User: The target is glucose 1-dehydrogenase from the TACK group: MKLEDKVALVTGAGIGIGKAIALELAKKGADVAVNYLKSEKGALEVVNEIKKSGRDAFAIRADVTDETQVKNMIQETVGKLGRLDILVNNAGVIERTPLEDIKIEEWDRVMDINLRGPFLCTLYAGRHMIENGGGNIVNISSIAALNPDIYMGAYSVSKAALNMFSEVTAVEWAGYNIRVNSVCPGPVETDMIKKAFNTPELLEARLKAIPNHRMSQPEDIAKVVSFLASDDASNITGEHIIVDGASSRSMYFLINQLSK

The starting design is an 86-residue minibinder: GRDEWVNALASVDPAKAFSAMAQFALKKGTPEALIVLHYVGDMAEDYDGMEDADDDAFKKVVRKIMKQLQKVLTDDELDALAAAVQ

A model of the two together, with the target as the first chain:
Amino acid sequence: MKLEDKVALVTGAGIGIGKAIALELAKKGADVAVNYLKSEKGALEVVNEIKKSGRDAFAIRADVTDETQVKNMIQETVGKLGRLDILVNNAGVIERTPLEDIKIEEWDRVMDINLRGPFLCTLYAGRHMIENGGGNIVNISSIAALNPDIYMGAYSVSKAALNMFSEVTAVEWAGYNIRVNSVCPGPVETDMIKKAFNTPELLEARLKAIPNHRMSQPEDIAKVVSFLASDDASNITGEHIIVDGASSRSMYFLINQLSK
Amino acid sequence: GRDEWVNALASVDPAKAFSAMAQFALKKGTPEALIVLHYVGDMAEDYDGMEDADDDAFKKVVRKIMKQLQKVLTDDELDALAAAVQ
């Protein structure tokens, strides 16, 4: 398996894209530390599924914006799983507020979780990797980092900053056998979308903006993460991989945004 | 007014509330209302990824959507929307 004998830490791994990433890394042979803050039930379900597949895993509650909790999470991952080879910074939040209406506290929260969180995790995981022969870091960004949408100002800024942070760490740590890349998802089909847009007319209205009339599945993102974390990506570092069905690249996507 | 509409929509299952708001925007069918339809979809996608989602978080989401719906639906249409989810 491409990730056999590797240990991964995935932040925000109890739900959504983070859950899919944790499951995919384990499917490829990794043991996984499953970080959560409030999604304990989901994180325990992920751990149970990974263990049933024959890999090791554990759940760890940590707020990625808290330096002490992050340090302890890195130490516990190494202690319980023996090493740390792969960090996936996935924990994040999104707020959709017109820029003129945003509260400073809302702005600060988005920046704290989406940028400072990955910075703290990368700092302590990176120090470990520098001392232990290398590693791989994958930052979950967004197409919003590249093509802003209305009401996403704090989010877009935080993800653009995360992309630049990925480049900085890739350049500075290349000599330590550490690769750092970001993944930029577009629209992802969640269970809520399936439940809420449950008529042909509502679903078609939603899919109009997507060139191939298909939203990414969480697994589409997870498979790219596992590739980037593997030796198949051995000379890929400092990159931003868009996974969005060409939504950010097409006149069709732009036309739909203008019709909003 | 707005508080009554928000309370009605926030009191039901999130999927039902999102669906009703999207359906009323689609039925209205103006360019401005279709922009709000996409906003509802974006907010629904975001909500499913929200680790700290609780009743207060959902009510805040509904309030943001209602501010946009009020720009494109009449008060009678908003009353009908609120009634439709009950």
């Amino acid at each position: 398996m491409k990730l056999e004998d590797k240990v991964a830490l995935v932040t925000g791994a109890g739900i959504g894209i983070g859950k899919a990433i944790a499951l995919e890394l384990a499917k490829k042979g990794a043991d996984v530390a499953v970080n959560y803050l409030k999604s304990e039930k989901g994180a325990l379900e992920v751990v149970n599924e990974i263990k049933k597949s024959g890999r090791d895993a554990f759940a760890i509650r940590a707020d990625v914006t808290d330096e002490t909790q992050v340090k302890n999470m890195i130490q516990e991952t190494v202690g319980k799983l023996g090493r740390l080879d792969i960090l996936v910074n996935n924990a994040g939040v999104i707020e959709r507020t017109p820029l003129e209406d945003i509260k400073i506290e809302e702005w600060d929260r988005v920046m704290d979780i989406n940028l400072r969180g990955p910075f703290l995790c990368t700092l302590y995981a990176g120090r470990h990797m520098i001392e232990n022969g290398g590693g791989n870091i994958v930052n979950i960004s967004s197409i919003a980092a590249l093509n802003p949408d209305i009401y996403m100002g704090a989010y877009s800024v935080s993800k653009a900053a995360l992309n630049m942070f990925s480049e900085v760490t890739a350049v500075e740590w290349a000599g330590y056998n550490i690769r750092v890349n970001s993944v930029c998802p577009g629209p992802v089909e969640t269970d809520m979308i399936k439940k809420a847009f449950n008529t042909p007319e509502l679903l078609e209205a939603r899919l109009k903006a997507i060139p191939n009339h298909r939203m990414s599945q969480p697994e589409d993102i997870a498979k790219v993460v596992s590739f980037l974390a593997s030796d198949d990506a051995s000379n890929i570092t400092g990159e931003h991989i868009i996974v969005d069905g060409a939504s950010s690249r097409s006149m069709y996507f732009l036309i739909n945004q203008l019709s909003k | 007014g707005r508080d009554e509409w928000v309370n009605a929509l926030a009191s039901v299952d999130p999927a039902k509330a999102f669906s009703a708001m999207a359906q009323f925007a689609l039925k209205k069918g103006t360019p401005e209302a279709l922009i709000v339809l996409h906003y509802v979809g974006d907010m629904a996608e975001d909500y499913d990824g929200m680790e700290d989602a609780d009743d207060d978080a959902f009510k805040k989401v509904v309030r943001k959507i209602m501010k946009q719906l009020q720009k494109v639906l009449t008060d009678d249409e908003l009353d009908a929307l609120a009634a439709a989810v009950q």

Where does it sit?

Reply: Binder helix 2 lies against the target between Met192 and Leu202. Helix 3 brings acidic side chains to target Arg96 and Arg206, while helix 4 lysines pair with target Glu95 and Asp101. All structures and outcomes here are computed, not measured, and real binding may differ.

User: Binder His38, in helix 3, rests against target Arg206 and hydrogen-bonds to it through the backbone. Does His38Phe leave binding intact?

Reply: Yes, predicted binding is essentially untouched. Phe38 keeps the backbone bond, which needs no particular side chain, and meets target Ala209, Leu254 and Leu258 without evident benefit. The starting design remains the template, the best so far.

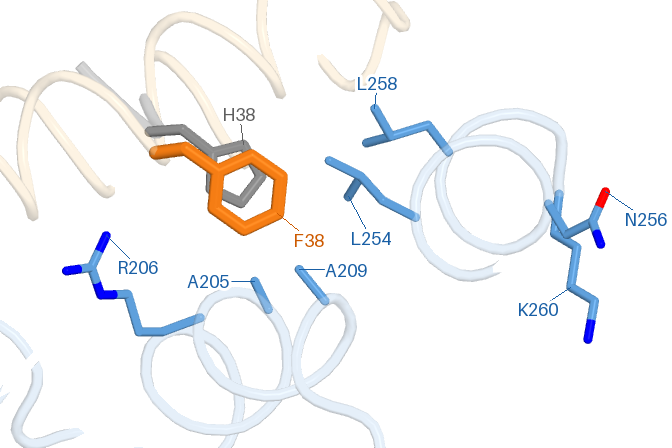
His38Phe near target Arg206, Ala209, Leu254 and Leu258, with the old side chain gray, the new one orange and target residues blue. These views use one predicted model apiece and draw its polar contacts as dashes; some don't hold up in repeat predictions, and the text doesn't count them.

User: Binder Leu26, in helix 2, touches target Glu201 and Leu202. How does Leu26Val compare with the template?

Reply: It is predicted to bind comparably, so the template stays. Valine reaches both residues, suggesting that a smaller aliphatic group suffices.

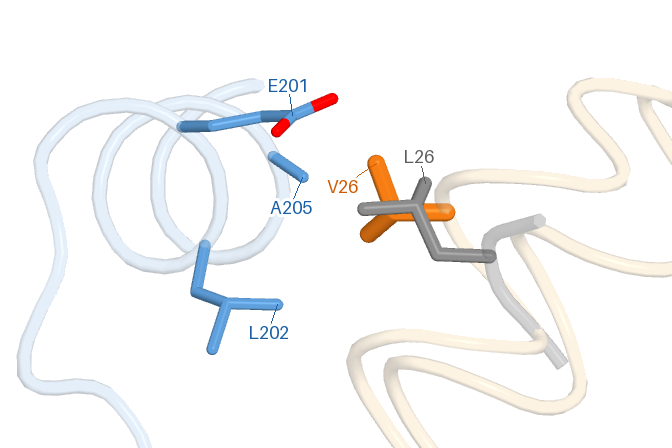
Leu26Val beside target Glu201, Leu202 and Ala205.

User: Binder Gln68, in helix 4, only grazes target Tyr151. Is the Gln68Glu variant predicted to bind less well than the template?

Reply: No, it is predicted to bind better. Glu68 lies against Tyr151 and hydrogen-bonds to it, plausibly because a carboxylate accepts a bond from the tyrosine hydroxyl more strongly than an amide does. This variant becomes the template.

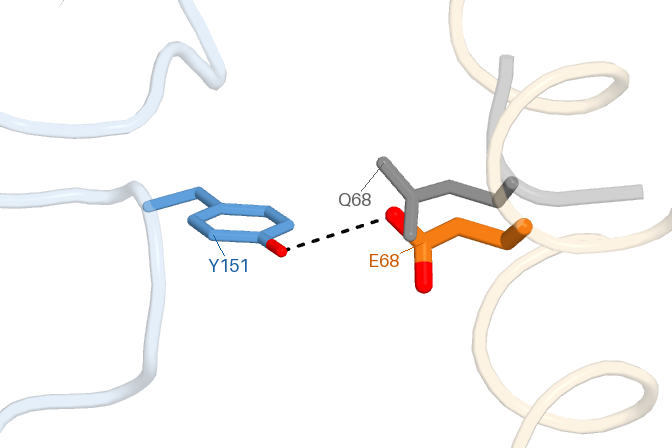
Gln68Glu beside target Tyr151.

User: Binder Ser19, in helix 2, touches target Ala196 and hydrogen-bonds to its backbone. Is Ser19Phe favourable?

Reply: It is neutral in the prediction and is not kept. The ring loses the hydrogen bond but touches target Thr199 and Leu202 as well as Ala196, perhaps an even trade.

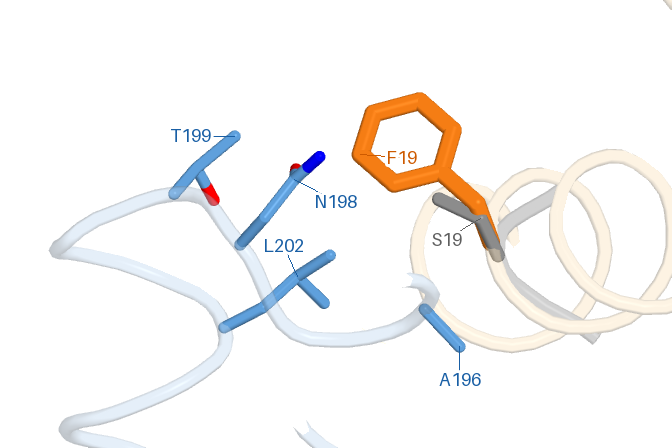
Ser19Phe near target Ala196, Thr199 and Leu202.

User: In helix 3, binder Leu37 contacts target Phe197 and Ala205, while binder His38 hydrogen-bonds to target Ala205 and Arg206. Estimate whether Leu37Phe/His38Asp improves, impairs or maintains binding.

Reply: It is expected to improve binding, and both edits enter the template. Phe37 adds contacts with target Leu202 and Arg206, while Asp38 keeps only its backbone bond to Arg206. Binder Gly41 gains a backbone bond to that arginine too. The larger ring may fill this patch better, but neither edit can be credited alone.

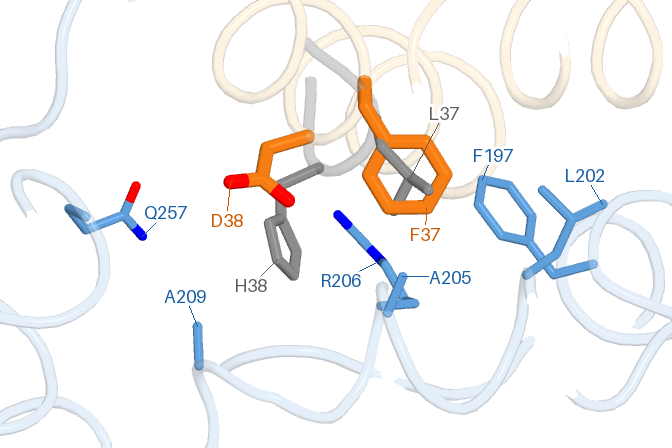
Leu37Phe/His38Asp near target Phe197, Leu202, Ala205 and Arg206.

User: Binder Glu51, in helix 3, touches target Ile15 and hydrogen-bonds to the backbone of target Lys38 and Ser39. Does Glu51Ala strengthen or weaken the complex?

Reply: It strengthens the modelled complex and is carried forward. Ala51 has no lasting target contact, but binder Asp52 now hydrogen-bonds to target Ser39, and the backbone of binder Glu45 to target Thr190. Binder Leu26 and Asp48 lose some contacts. Holding a carboxylate there may have cost more in shed water than its bonds repaid, though the contacts alone do not explain the gain.

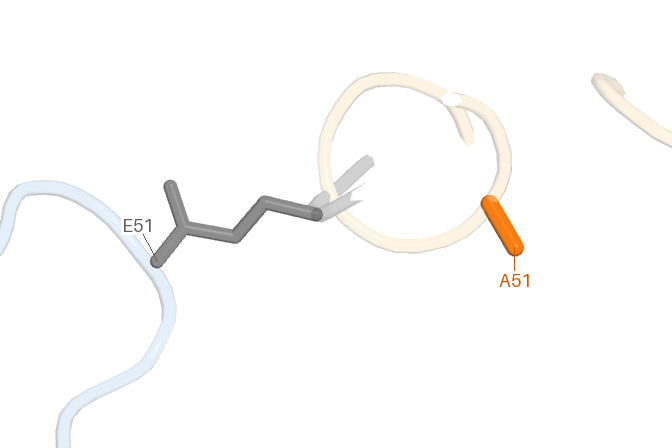
Glu51Ala, with the old binder laid onto the new pose and no target residue close enough to draw.

User: Binder Trp5, in helix 1, makes no consistent target contact. Does Trp5Tyr leave binding intact?

Reply: Yes, computed binding is about the same, and the template stands. Tyr5 does not engage the target either, which probably explains the indifference.

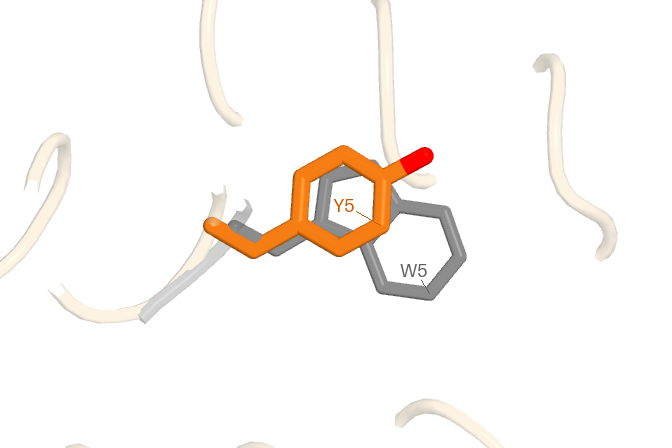
Trp5Tyr, with no target residue close enough to draw.

User: Binder Phe37 lies against target Phe197, Ala205 and Arg206, and binder Lys71, in helix 4, brushes target Tyr151. How does Phe37Met/Lys71Tyr compare with the template?

Reply: It is predicted to bind far worse, so both edits are dropped. Met37 retains only Ala205, and Tyr71 finds no stable partner. A new salt bridge from binder Asp38 to Arg206 does not rescue the variant. Lost aromatic packing is a plausible cause, although Lys71Tyr may contribute.

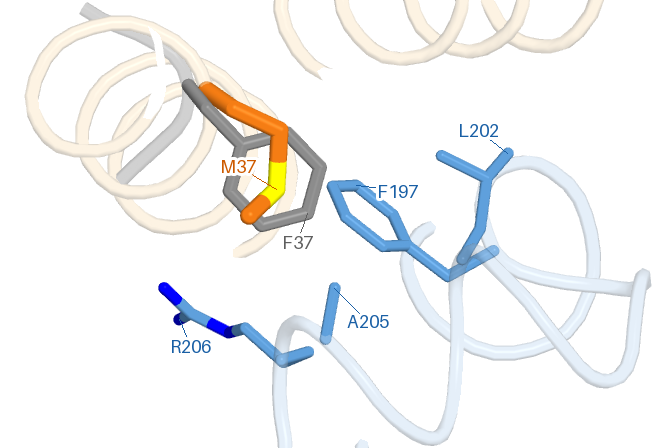
Phe37Met near target Phe197, Leu202, Ala205 and Arg206.

User: Binder Val40, in helix 3, scarcely reaches target Phe197. Is the Val40Glu variant expected to bind less well than the template?

Reply: Yes, it is predicted to bind far less well, and valine stays. The variant cannot be placed reliably on the target, so no contacts explain the loss. A charge in a sheltered position might disturb the binder's fold or its docking.

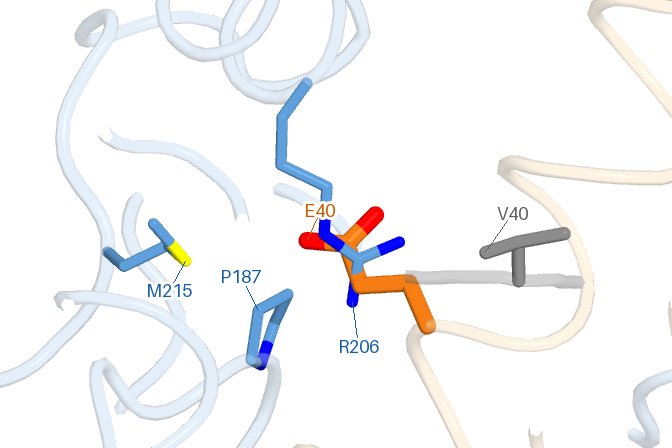
Val40Glu laid onto the earlier design's pose, near target Pro187, Arg206 and Met215.

User: Binder Leu26 now touches target Glu201 and Ala205. Is Leu26Phe a favourable edit?

Reply: No, it is predicted to be unfavourable and is set aside. Phe26 keeps Ala205 but loses Glu201. Since valine was tolerated in an earlier template, the ring may simply be too bulky.

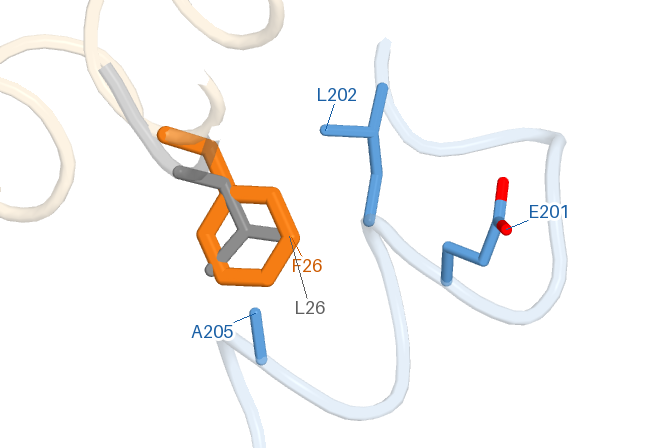
Leu26Phe beside target Glu201, Leu202 and Ala205.

User: Binder Asp52, in helix 3, hydrogen-bonds to target Ser39. Estimate whether Asp52Gln improves, impairs or maintains binding.

Reply: It is expected to maintain binding, leaving the template unchanged. Gln52 bonds to the Ser39 backbone and touches target Ile15, so a neutral polar group seems to serve as well as a charged one.

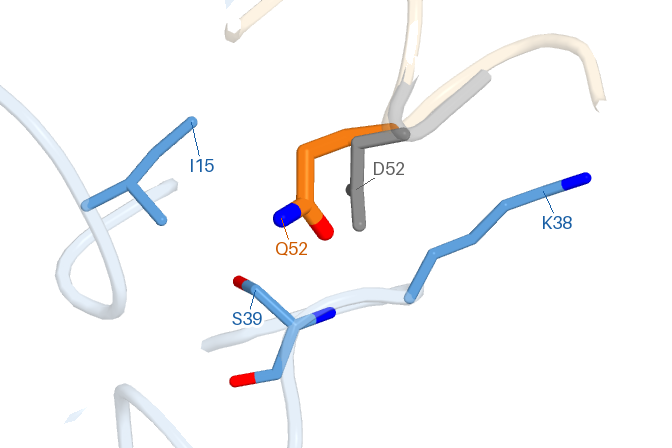
Asp52Gln near target Ile15, Lys38 and Ser39.

User: Returning to binder Leu26, against target Glu201 and Ala205, does Leu26Lys strengthen or weaken the complex?

Reply: It weakens the predicted complex, so leucine stays. Lys26 touches the same residues but forms no salt bridge with Glu201. Taken with valine and phenylalanine, this suggests a preference for compact, nonpolar side chains.

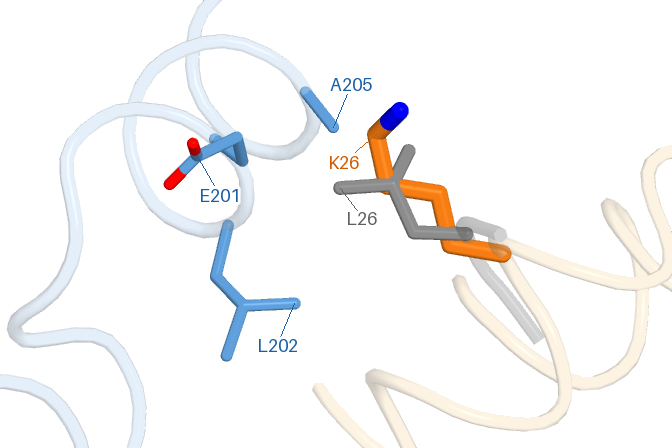
Leu26Lys beside target Glu201, Leu202 and Ala205.

User: Binder Pro14, in helix 2, only skims target Met192. Does Pro14Thr leave binding intact?

Reply: Yes, modelled binding is essentially unchanged, and the template keeps proline. Thr14 makes equally marginal contact, so this position probably contributes little.

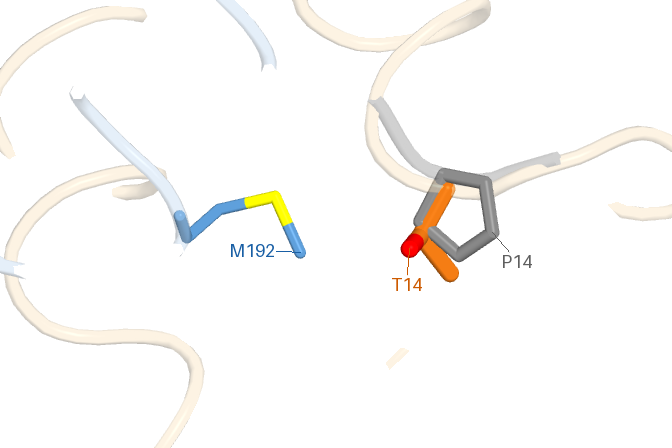
Pro14Thr near target Met192.

User: Binder Glu68 rests on target Tyr151 and hydrogen-bonds to it. Following Glu68Arg, how does the variant compare with the template?

Reply: It is predicted to bind worse and is not kept. Arg68 still touches Tyr151, but the hydrogen bond is gone. Binder Tyr39 also loses contact with Tyr151, and binder Lys64 loses its bond to target Thr97. With glutamine also poorer here, a strong hydrogen-bond acceptor seems to matter.

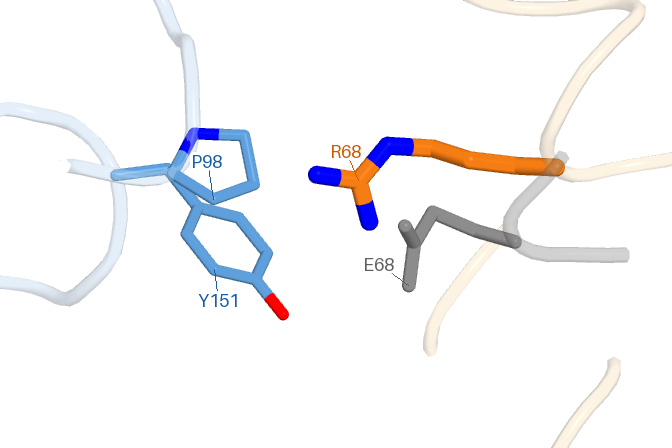
Glu68Arg near target Pro98 and Tyr151.

User: Which design is best overall?

Reply: The Leu37Phe/His38Asp/Glu51Ala/Gln68Glu variant is predicted to bind far better than the start, with a confidently modelled interface.

Its sequence is: GRDEWVNALASVDPAKAFSAMAQFALKKGTPEALIVFDYVGDMAEDYDGMADADDDAFKKVVRKIMKELQKVLTDDELDALAAAVQ

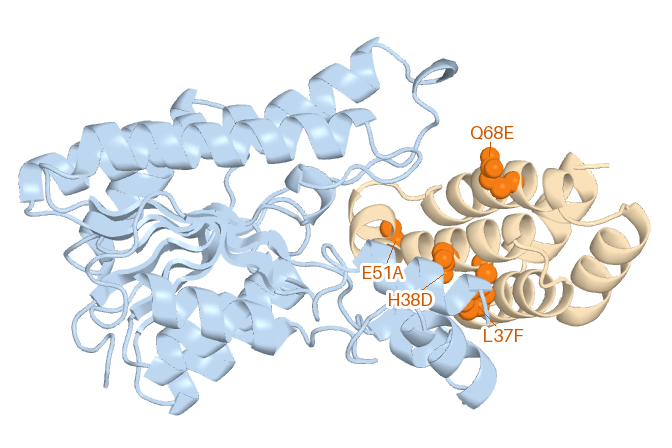
The whole final complex, with the target pale blue, the binder pale orange and side chains that differ from the start as orange spheres.

User: What does this target want from a binder?

Reply: The predictions favour an acidic helix 3, with binder Asp42, Glu45 and Asp46 forming salt bridges to the target's Arg96 and Arg206. Binder Phe18 and Tyr47 cover target Met192, while binder Lys64 and Lys67 pair with target Glu95 and Asp101. These contacts appear to carry the interface, although no variant edits them.

Among the edited binder positions, the predictions favour glutamate at 68 to bond with target Tyr151, alanine over glutamate at 51, and leucine or valine at 26. They also favour Phe37 against target Phe197, Ala205 and Arg206, though that evidence comes only from paired edits. Binder positions 5, 14, 19, 38 and 52 tolerate the replacements tried. The predictions argue against phenylalanine or lysine at 26, arginine at 68 and, most strongly, glutamate at 40 and the Phe37Met/Lys71Tyr pair.